Target, a helix-turn-helix protein from Bacillales: MERKCILGEILREENLTQTKLAEISGVPQSAVSRYSKGQSRLYDINHLFALAKALDRSIEDLFAEEQ

Starting antibody Fv (heavy chain H: and light chain L:, each numbered sequentially; target residues carry no prefix): VH: EVQLVESGGGLVQPKGSLKLSCAASGFTFSDYAMNWVRQAPGKGLEWVARINDKSQNYATYYADSVKDRFTISRDDSQSMLYLQMNNLKTEDTAMYYCVREPKRDRWLPSYRVFDYWGQGTLVTVSA VL: DIQMTQSTSSLSASLGDRVTISCRASQDIYNRLNWYQQKPDGTVKVLIYYASKLQSGVPSRFSGSGSGTDYSLTISNLEQEDIATYFCQQVFIFPLTFGGGTKLEIK

Here is the predicted structure of the unmutated complex.
Amino acid sequence: MERKCILGEILREENLTQTKLAEISGVPQSAVSRYSKGQSRLYDINHLFALAKALDRSIEDLFAEEQ
Amino acid sequence: EVQLVESGGGLVQPKGSLKLSCAASGFTFSDYAMNWVRQAPGKGLEWVARINDKSQNYATYYADSVKDRFTISRDDSQSMLYLQMNNLKTEDTAMYYCVREPKRDRWLPSYRVFDYWGQGTLVTVSA
Amino acid sequence: DIQMTQSTSSLSASLGDRVTISCRASQDIYNRLNWYQQKPDGTVKVLIYYASKLQSGVPSRFSGSGSGTDYSLTISNLEQEDIATYFCQQVFIFPLTFGGGTKLEIK
């Protein structure tokens, strides 16, 4: 149904900071911060591909259904 | 049960080309990221290239020493991993290993573990 | 690139000893560090991943520790079968670099 970005939970689980993920993905830290809060409904498609590649995940795996 | 069998090694002259193959069996090949690792005679291990599975769009990665000369590829229908090596140099002389990573679990970090290794195929680049 | 340094290239010890092999990264790798054993016949297997997690089927006398840039592999109660070369590998940032290896010999 509705999906929520779980990037914040991924960062905690992998013991990575938003700043480090921004560095290895090339995505601006401000965007990483915004997505990590899980409330954004709009995402830059190039950011999604870069984040997924940095984390060895699919784009779909960056999101989960809201409970 | 997991088997990785490399082939296609041999003697080649500098600036030549060679294509390595790795036949995989005992697991669902399409679910696994795959790597090539090499070891020059009497030296240590060197990671060469990686290719992700289909779920991660077959993303590829290369060591700087081989970038633009080597191409990693896979054929999931035949459970085959390949390494096309062009413009070969004497420094490329090594045993080349086919290496598997564990299947991704979407709920766990990517640990990038090299859990199964083939026996290797020898590439010798010599004038 | 992240350089991985195993400062000891060769190590000699007796059966039953406790041995520690060191590995240093040129920058923080956030525990993304794996350890491999290469037997004299060339076969390679993973021992430890994520700095300290033991791979399934590996004897518990192998353990890993460390964080940041400094990591160690410890083998307690050394056995004849532990004659091998041991490699660390960082898996944080491409290229996925190995240390130079530490060859373990038993007196």

Every structure and every verdict on binding here came from prediction, not measurement.

## Round 1: three loops

H:N52G + H:L108F + L:F92K was predicted to be strongly deleterious, so the starting design remained the template. H:Asn52 had grazed Asp56, the H:Leu108 backbone had hydrogen-bonded to Arg57, and L:Phe92 had rested against Leu16 and Lys20. The variant could not be placed reliably. A lysine beside Lys20 may have been repelled, but no substitution was isolated.

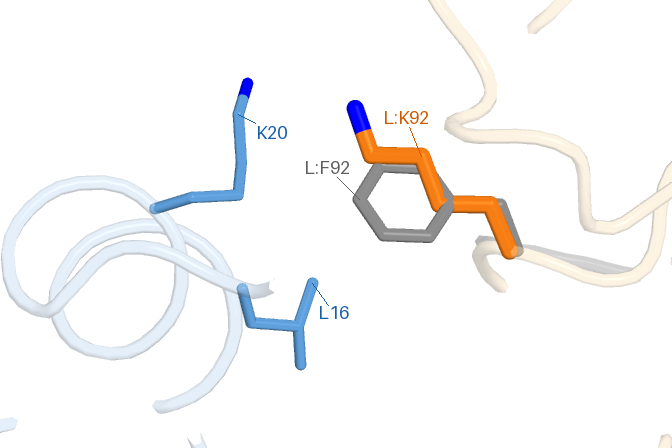
L:F92K overlaid on the template's pose near Leu16 and Lys20, with the old side chain gray, the new one orange and target residues blue. Each close-up shows one of several predicted models, with close polar atoms joined by dashes; the discussion ignores those that don't recur across predictions.

## Round 2: H:Arg50

On its own, H:R50L was predicted to be strongly deleterious and was dropped. This CDR-H2 arginine had formed a salt bridge with Asp56. Leucine cannot pair with a carboxylate, and the lack of a credible pose suggested that the complex depended on that pairing.

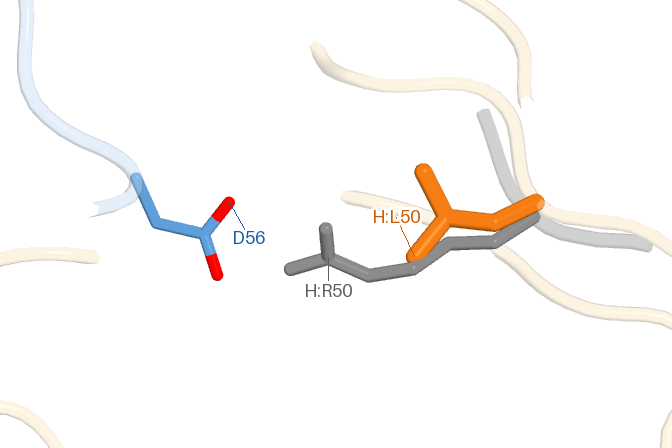
H:R50L beside Asp56, overlaid on the template's pose.

## Round 3: CDR-H2 and CDR-H3

The prediction for H:R50Y + H:R104T + H:L108A was strongly deleterious, and the template stood. H:Arg50 had paired with Asp56, H:Arg104 had bonded to that residue's backbone, and the H:Leu108 backbone had reached Arg57. No dependable pose emerged. Given round 2, losing H:Arg50 may have been enough.

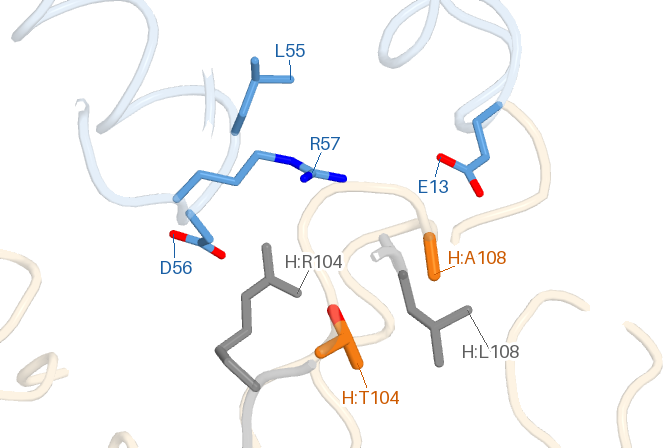
H:R104T + H:L108A on the template's pose, with Glu13, Leu55, Asp56 and Arg57.

## Round 4: H:Ser110

H:S110T, in CDR-H3, was predicted to be deleterious and was not kept. The serine had hydrogen-bonded to Asp56 and packed against it. Threonine retains the hydroxyl, so its extra methyl group may have crowded the site, though the pose was too uncertain to tell.

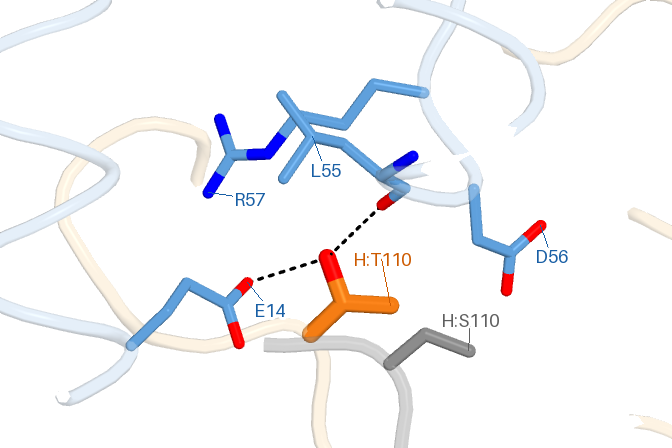
H:S110T with Glu14, Leu55, Asp56 and Arg57.

## Round 5: H:Gln56

H:Q56D was rejected as strongly deleterious in the prediction. The CDR-H2 glutamine had lain against Asp56 and Arg57 and bonded to the Asp56 backbone. The variant had no trustworthy pose, plausibly because it brought negative charge close to Asp56.

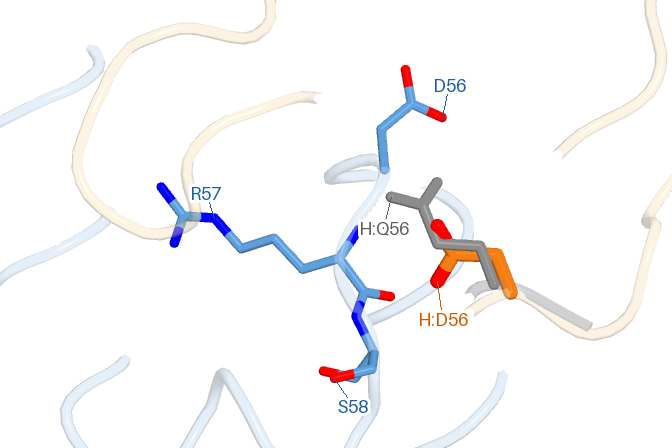
H:Q56D on the template's pose, near Asp56, Arg57 and Ser58.

## Round 6: H:Leu108

H:L108D was predicted to be neutral, leaving the template unchanged. The binder adopted a different pose, in which this CDR-H3 residue's backbone bonded to Ser58 instead of Arg57 and its carboxylate lay near the like-charged Glu60. A contact made through the backbone may explain why the leucine was dispensable.

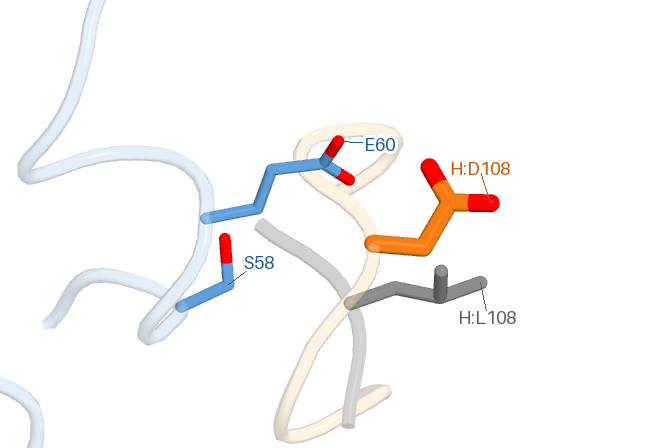
H:L108D near Ser58 and Glu60, with the template laid onto the new pose.

## Round 7: CDR-H3 and CDR-L1

Together, H:W107F + L:Y30Q + L:R32H were predicted to be strongly deleterious and were discarded. H:Trp107 had only brushed Glu13, while L:Tyr30 had packed against Lys20. L:Arg32 had touched Leu16 and held Glu14 by both its carboxylate and its backbone. Shorter, mostly uncharged histidine was a likely liability, but with no reliable pose the cause stayed open.

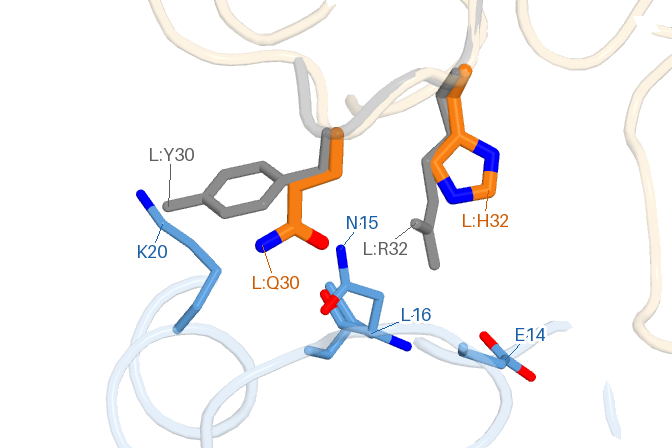
L:Y30Q + L:R32H on the template's pose, with Glu14, Asn15, Leu16 and Lys20.

## Round 8: L:Tyr30

L:Y30N was predicted to be beneficial and entered the template. Where tyrosine had leaned on Lys20, asparagine hydrogen-bonded to the backbone of Asn15. A compact amide in CDR-L1 apparently suited this target loop better than an aromatic ring.

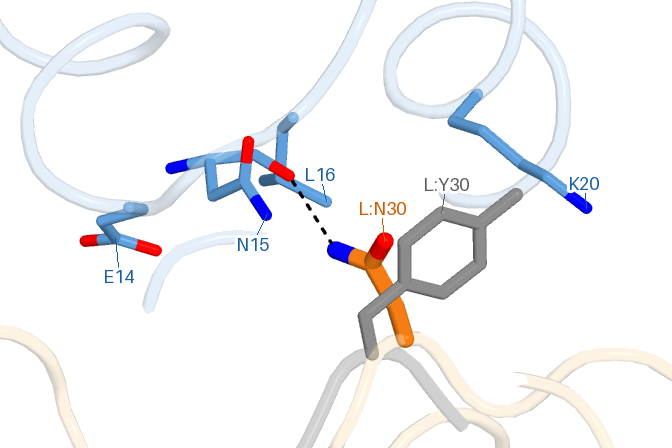
L:Y30N with Glu14, Asn15, Leu16 and Lys20.

## Round 9: three polar positions

For H:N52E + H:R112M + L:N30S, the predicted effect was strongly deleterious, and none was retained. H:Arg112 had made a salt bridge with Asp56 and bonded to the Ala54 backbone. Methionine removed that charge, glutamate added an acid where H:Asn52 had skirted Asp56, and serine may have been too short to reach Asn15. Any of these could explain the absence of a convincing pose.

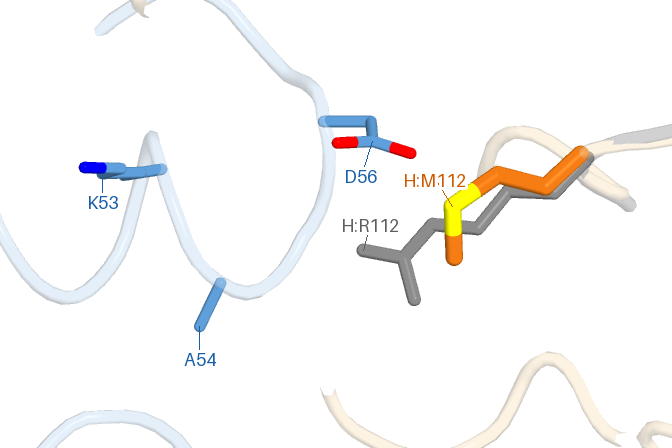
H:R112M on the template's pose, near Lys53, Ala54 and Asp56.

## Round 10: two isoleucines

L:R32I + L:F92I was predicted to be strongly deleterious, so the template stayed. L:Ile32 lost the arginine's salt bridge and hydrogen bond to Glu14 and scarcely reached Leu16. L:Ile92 kept Lys20 and Ile24 but let go of Leu16. New hydrogen bonds, from H:Asn52 to Asp56 and from H:Gln56 to the Arg57 and Ser58 backbone, evidently did not compensate.

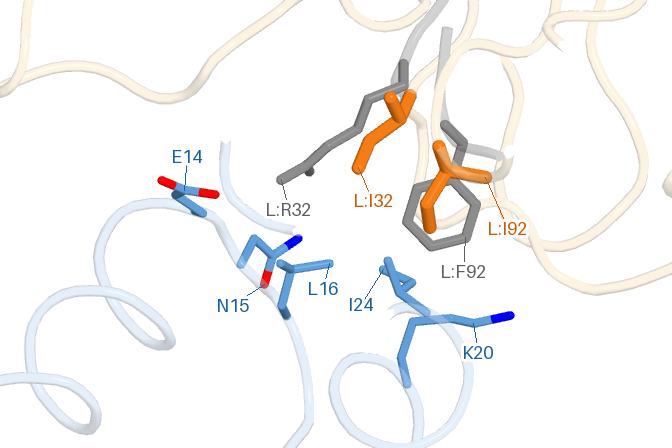
L:R32I + L:F92I with Glu14, Asn15, Leu16, Lys20 and Ile24.

## Round 11: positions revisited

H:S110T + L:R32I + L:F92Y drew a strongly deleterious prediction and was set aside. It combined the threonine already disfavored beside Asp56 with removal of the arginine that held Glu14. It also added a hydroxyl to the ring that had covered Leu16, Lys20 and Ile24. The pose was unresolved, and the effects could not be separated.

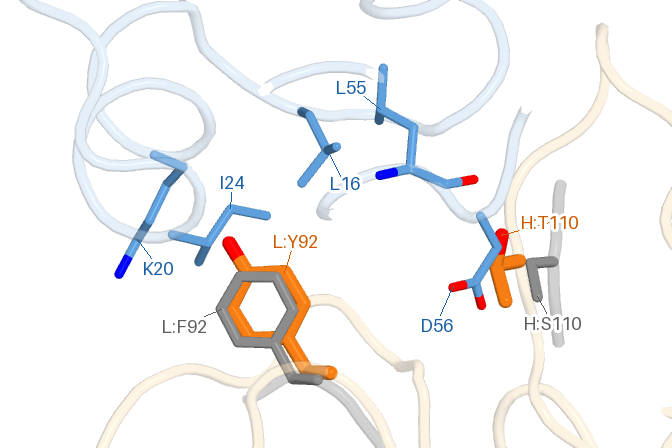
H:S110T + L:F92Y on the template's pose, with Leu16, Lys20, Ile24, Leu55 and Asp56.

## Round 12: CDR-H3 and CDR-L3

H:W107F + L:I93D was predicted to be beneficial, and both were carried forward. H:Phe107 made no stable contact where tryptophan had brushed Glu13, and L:Asp93 packed against Ile24 as isoleucine had. Elsewhere, the H:Thr60 backbone gained a hydrogen bond to Lys53 and L:Asn30 met Lys20, while L:Phe92 lost Leu16. The substituted residues' own contacts did not explain the gain.

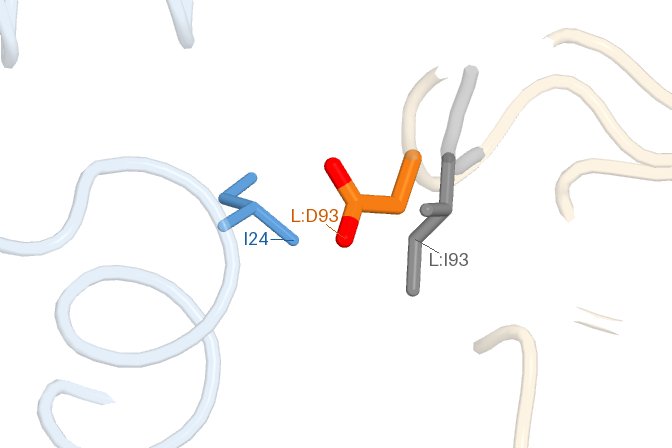
L:I93D beside Ile24.

## Round 13: CDR-H2 and CDR-L3

H:N52Q + H:Q56L + L:F92L, predicted to be beneficial, became the template. The longer H:Gln52 hydrogen-bonded to Asp56, which asparagine had only grazed. H:Leu56 extended the packing on Asp56 and Arg57 to Ser58, and L:Leu92 preserved that on Lys20 and Ile24.

Nearby, L:Gln27 switched its hydrogen bond from Glu23 to Lys20, L:Asp28 traded its Lys20 salt bridge for a bond through its own backbone, and L:Asn30 reached Leu16. H:Tyr61 lost a bond to the Lys53 backbone. A closer fit around Asp56 may have helped, though no substitution was tested alone.

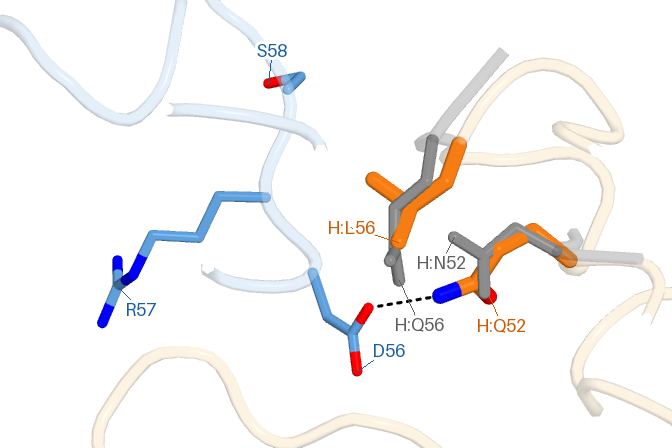
H:N52Q + H:Q56L with Asp56, Arg57 and Ser58.

## Round 14: L:Asp28

The prediction for L:D28Y was neutral, and aspartate stayed. Both residues hydrogen-bonded to Lys20 through their backbone, which probably made the side chain unimportant.

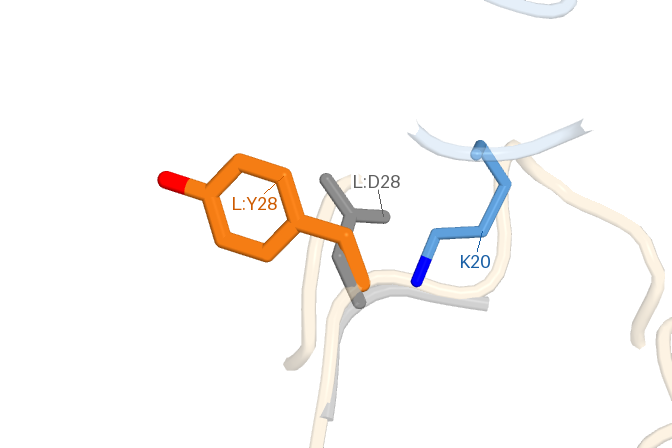
L:D28Y beside Lys20.

## Round 15: L:Tyr50

L:Y50D was predicted to be strongly deleterious and was not adopted. The CDR-L2 tyrosine had made only glancing contact with Glu14 and Asn15, yet the variant had no reliable pose. Repulsion from Glu14 was one possible cause.

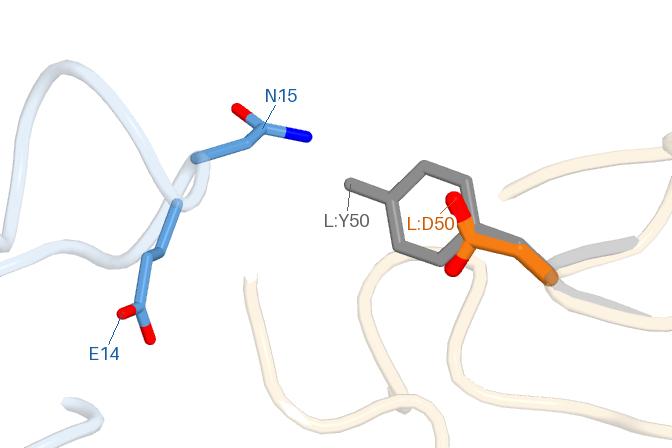
L:Y50D on the template's pose, near Glu14 and Asn15.

## Round 16: L:Asp28 revisited

L:D28Q was predicted to be neutral, so the template was kept. The backbone bond to Lys20 persisted, as it had with tyrosine. L:Arg32 gained a hydrogen bond to the Asn15 backbone, to no evident advantage.

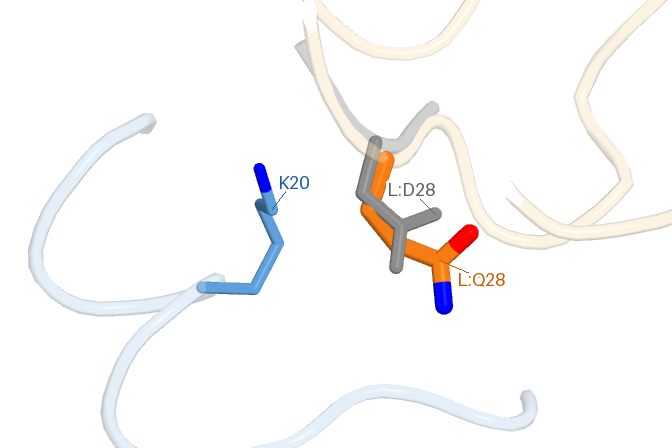
L:D28Q beside Lys20.

## What the predictions favored

The best design came from round 13 and was predicted to be far better than the start. It carried H:N52Q + H:Q56L + H:W107F + L:Y30N + L:F92L + L:I93D.

Its sequence: VH: EVQLVESGGGLVQPKGSLKLSCAASGFTFSDYAMNWVRQAPGKGLEWVARIQDKSLNYATYYADSVKDRFTISRDDSQSMLYLQMNNLKTEDTAMYYCVREPKRDRFLPSYRVFDYWGQGTLVTVSA VL: DIQMTQSTSSLSASLGDRVTISCRASQDINNRLNWYQQKPDGTVKVLIYYASKLQSGVPSRFSGSGSGTDYSLTISNLEQEDIATYFCQQVLDFPLTFGGGTKLEIK

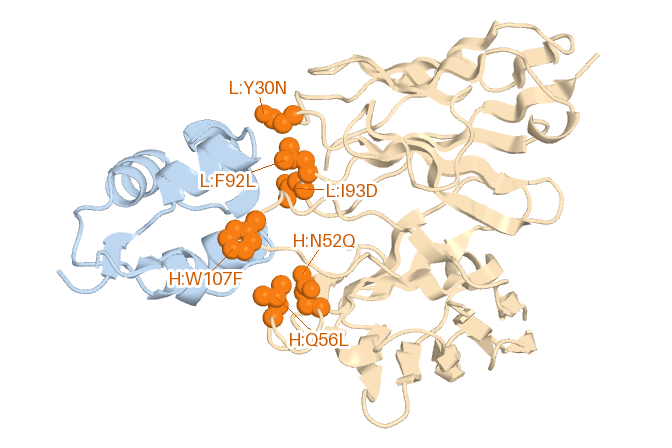
The whole final complex, with the target pale blue, the binder pale orange and side chains that differ from the start as orange spheres.

The predictions favored surrounding Asp56 with positive charge and hydrogen-bond donors: H:Arg50, H:Arg112, H:Gln52 and a small H:Ser110. Single substitutions supported H:Arg50 and H:Ser110 most directly. Alongside them, uncharged H:Leu56 covered the loop from Asp56 to Ser58, while H:Arg104 and H:Arg106 paired with Glu14 and Asp61, respectively.

On the light chain, they favored a short amide, L:Asn30, at the Asn15 backbone, and L:Arg32 at Glu14, although that arginine was only replaced in combinations. Nonpolar L:Leu92 lay against Lys20 and Ile24. L:Asp28 and H:Leu108, which had bonded through their backbones, tolerated change, the latter with a shift in pose.

They disfavored removing the arginines around Asp56, enlarging H:Ser110, and putting an acid at heavy position 56 or light position 50, next to the target's Asp56 and Glu14.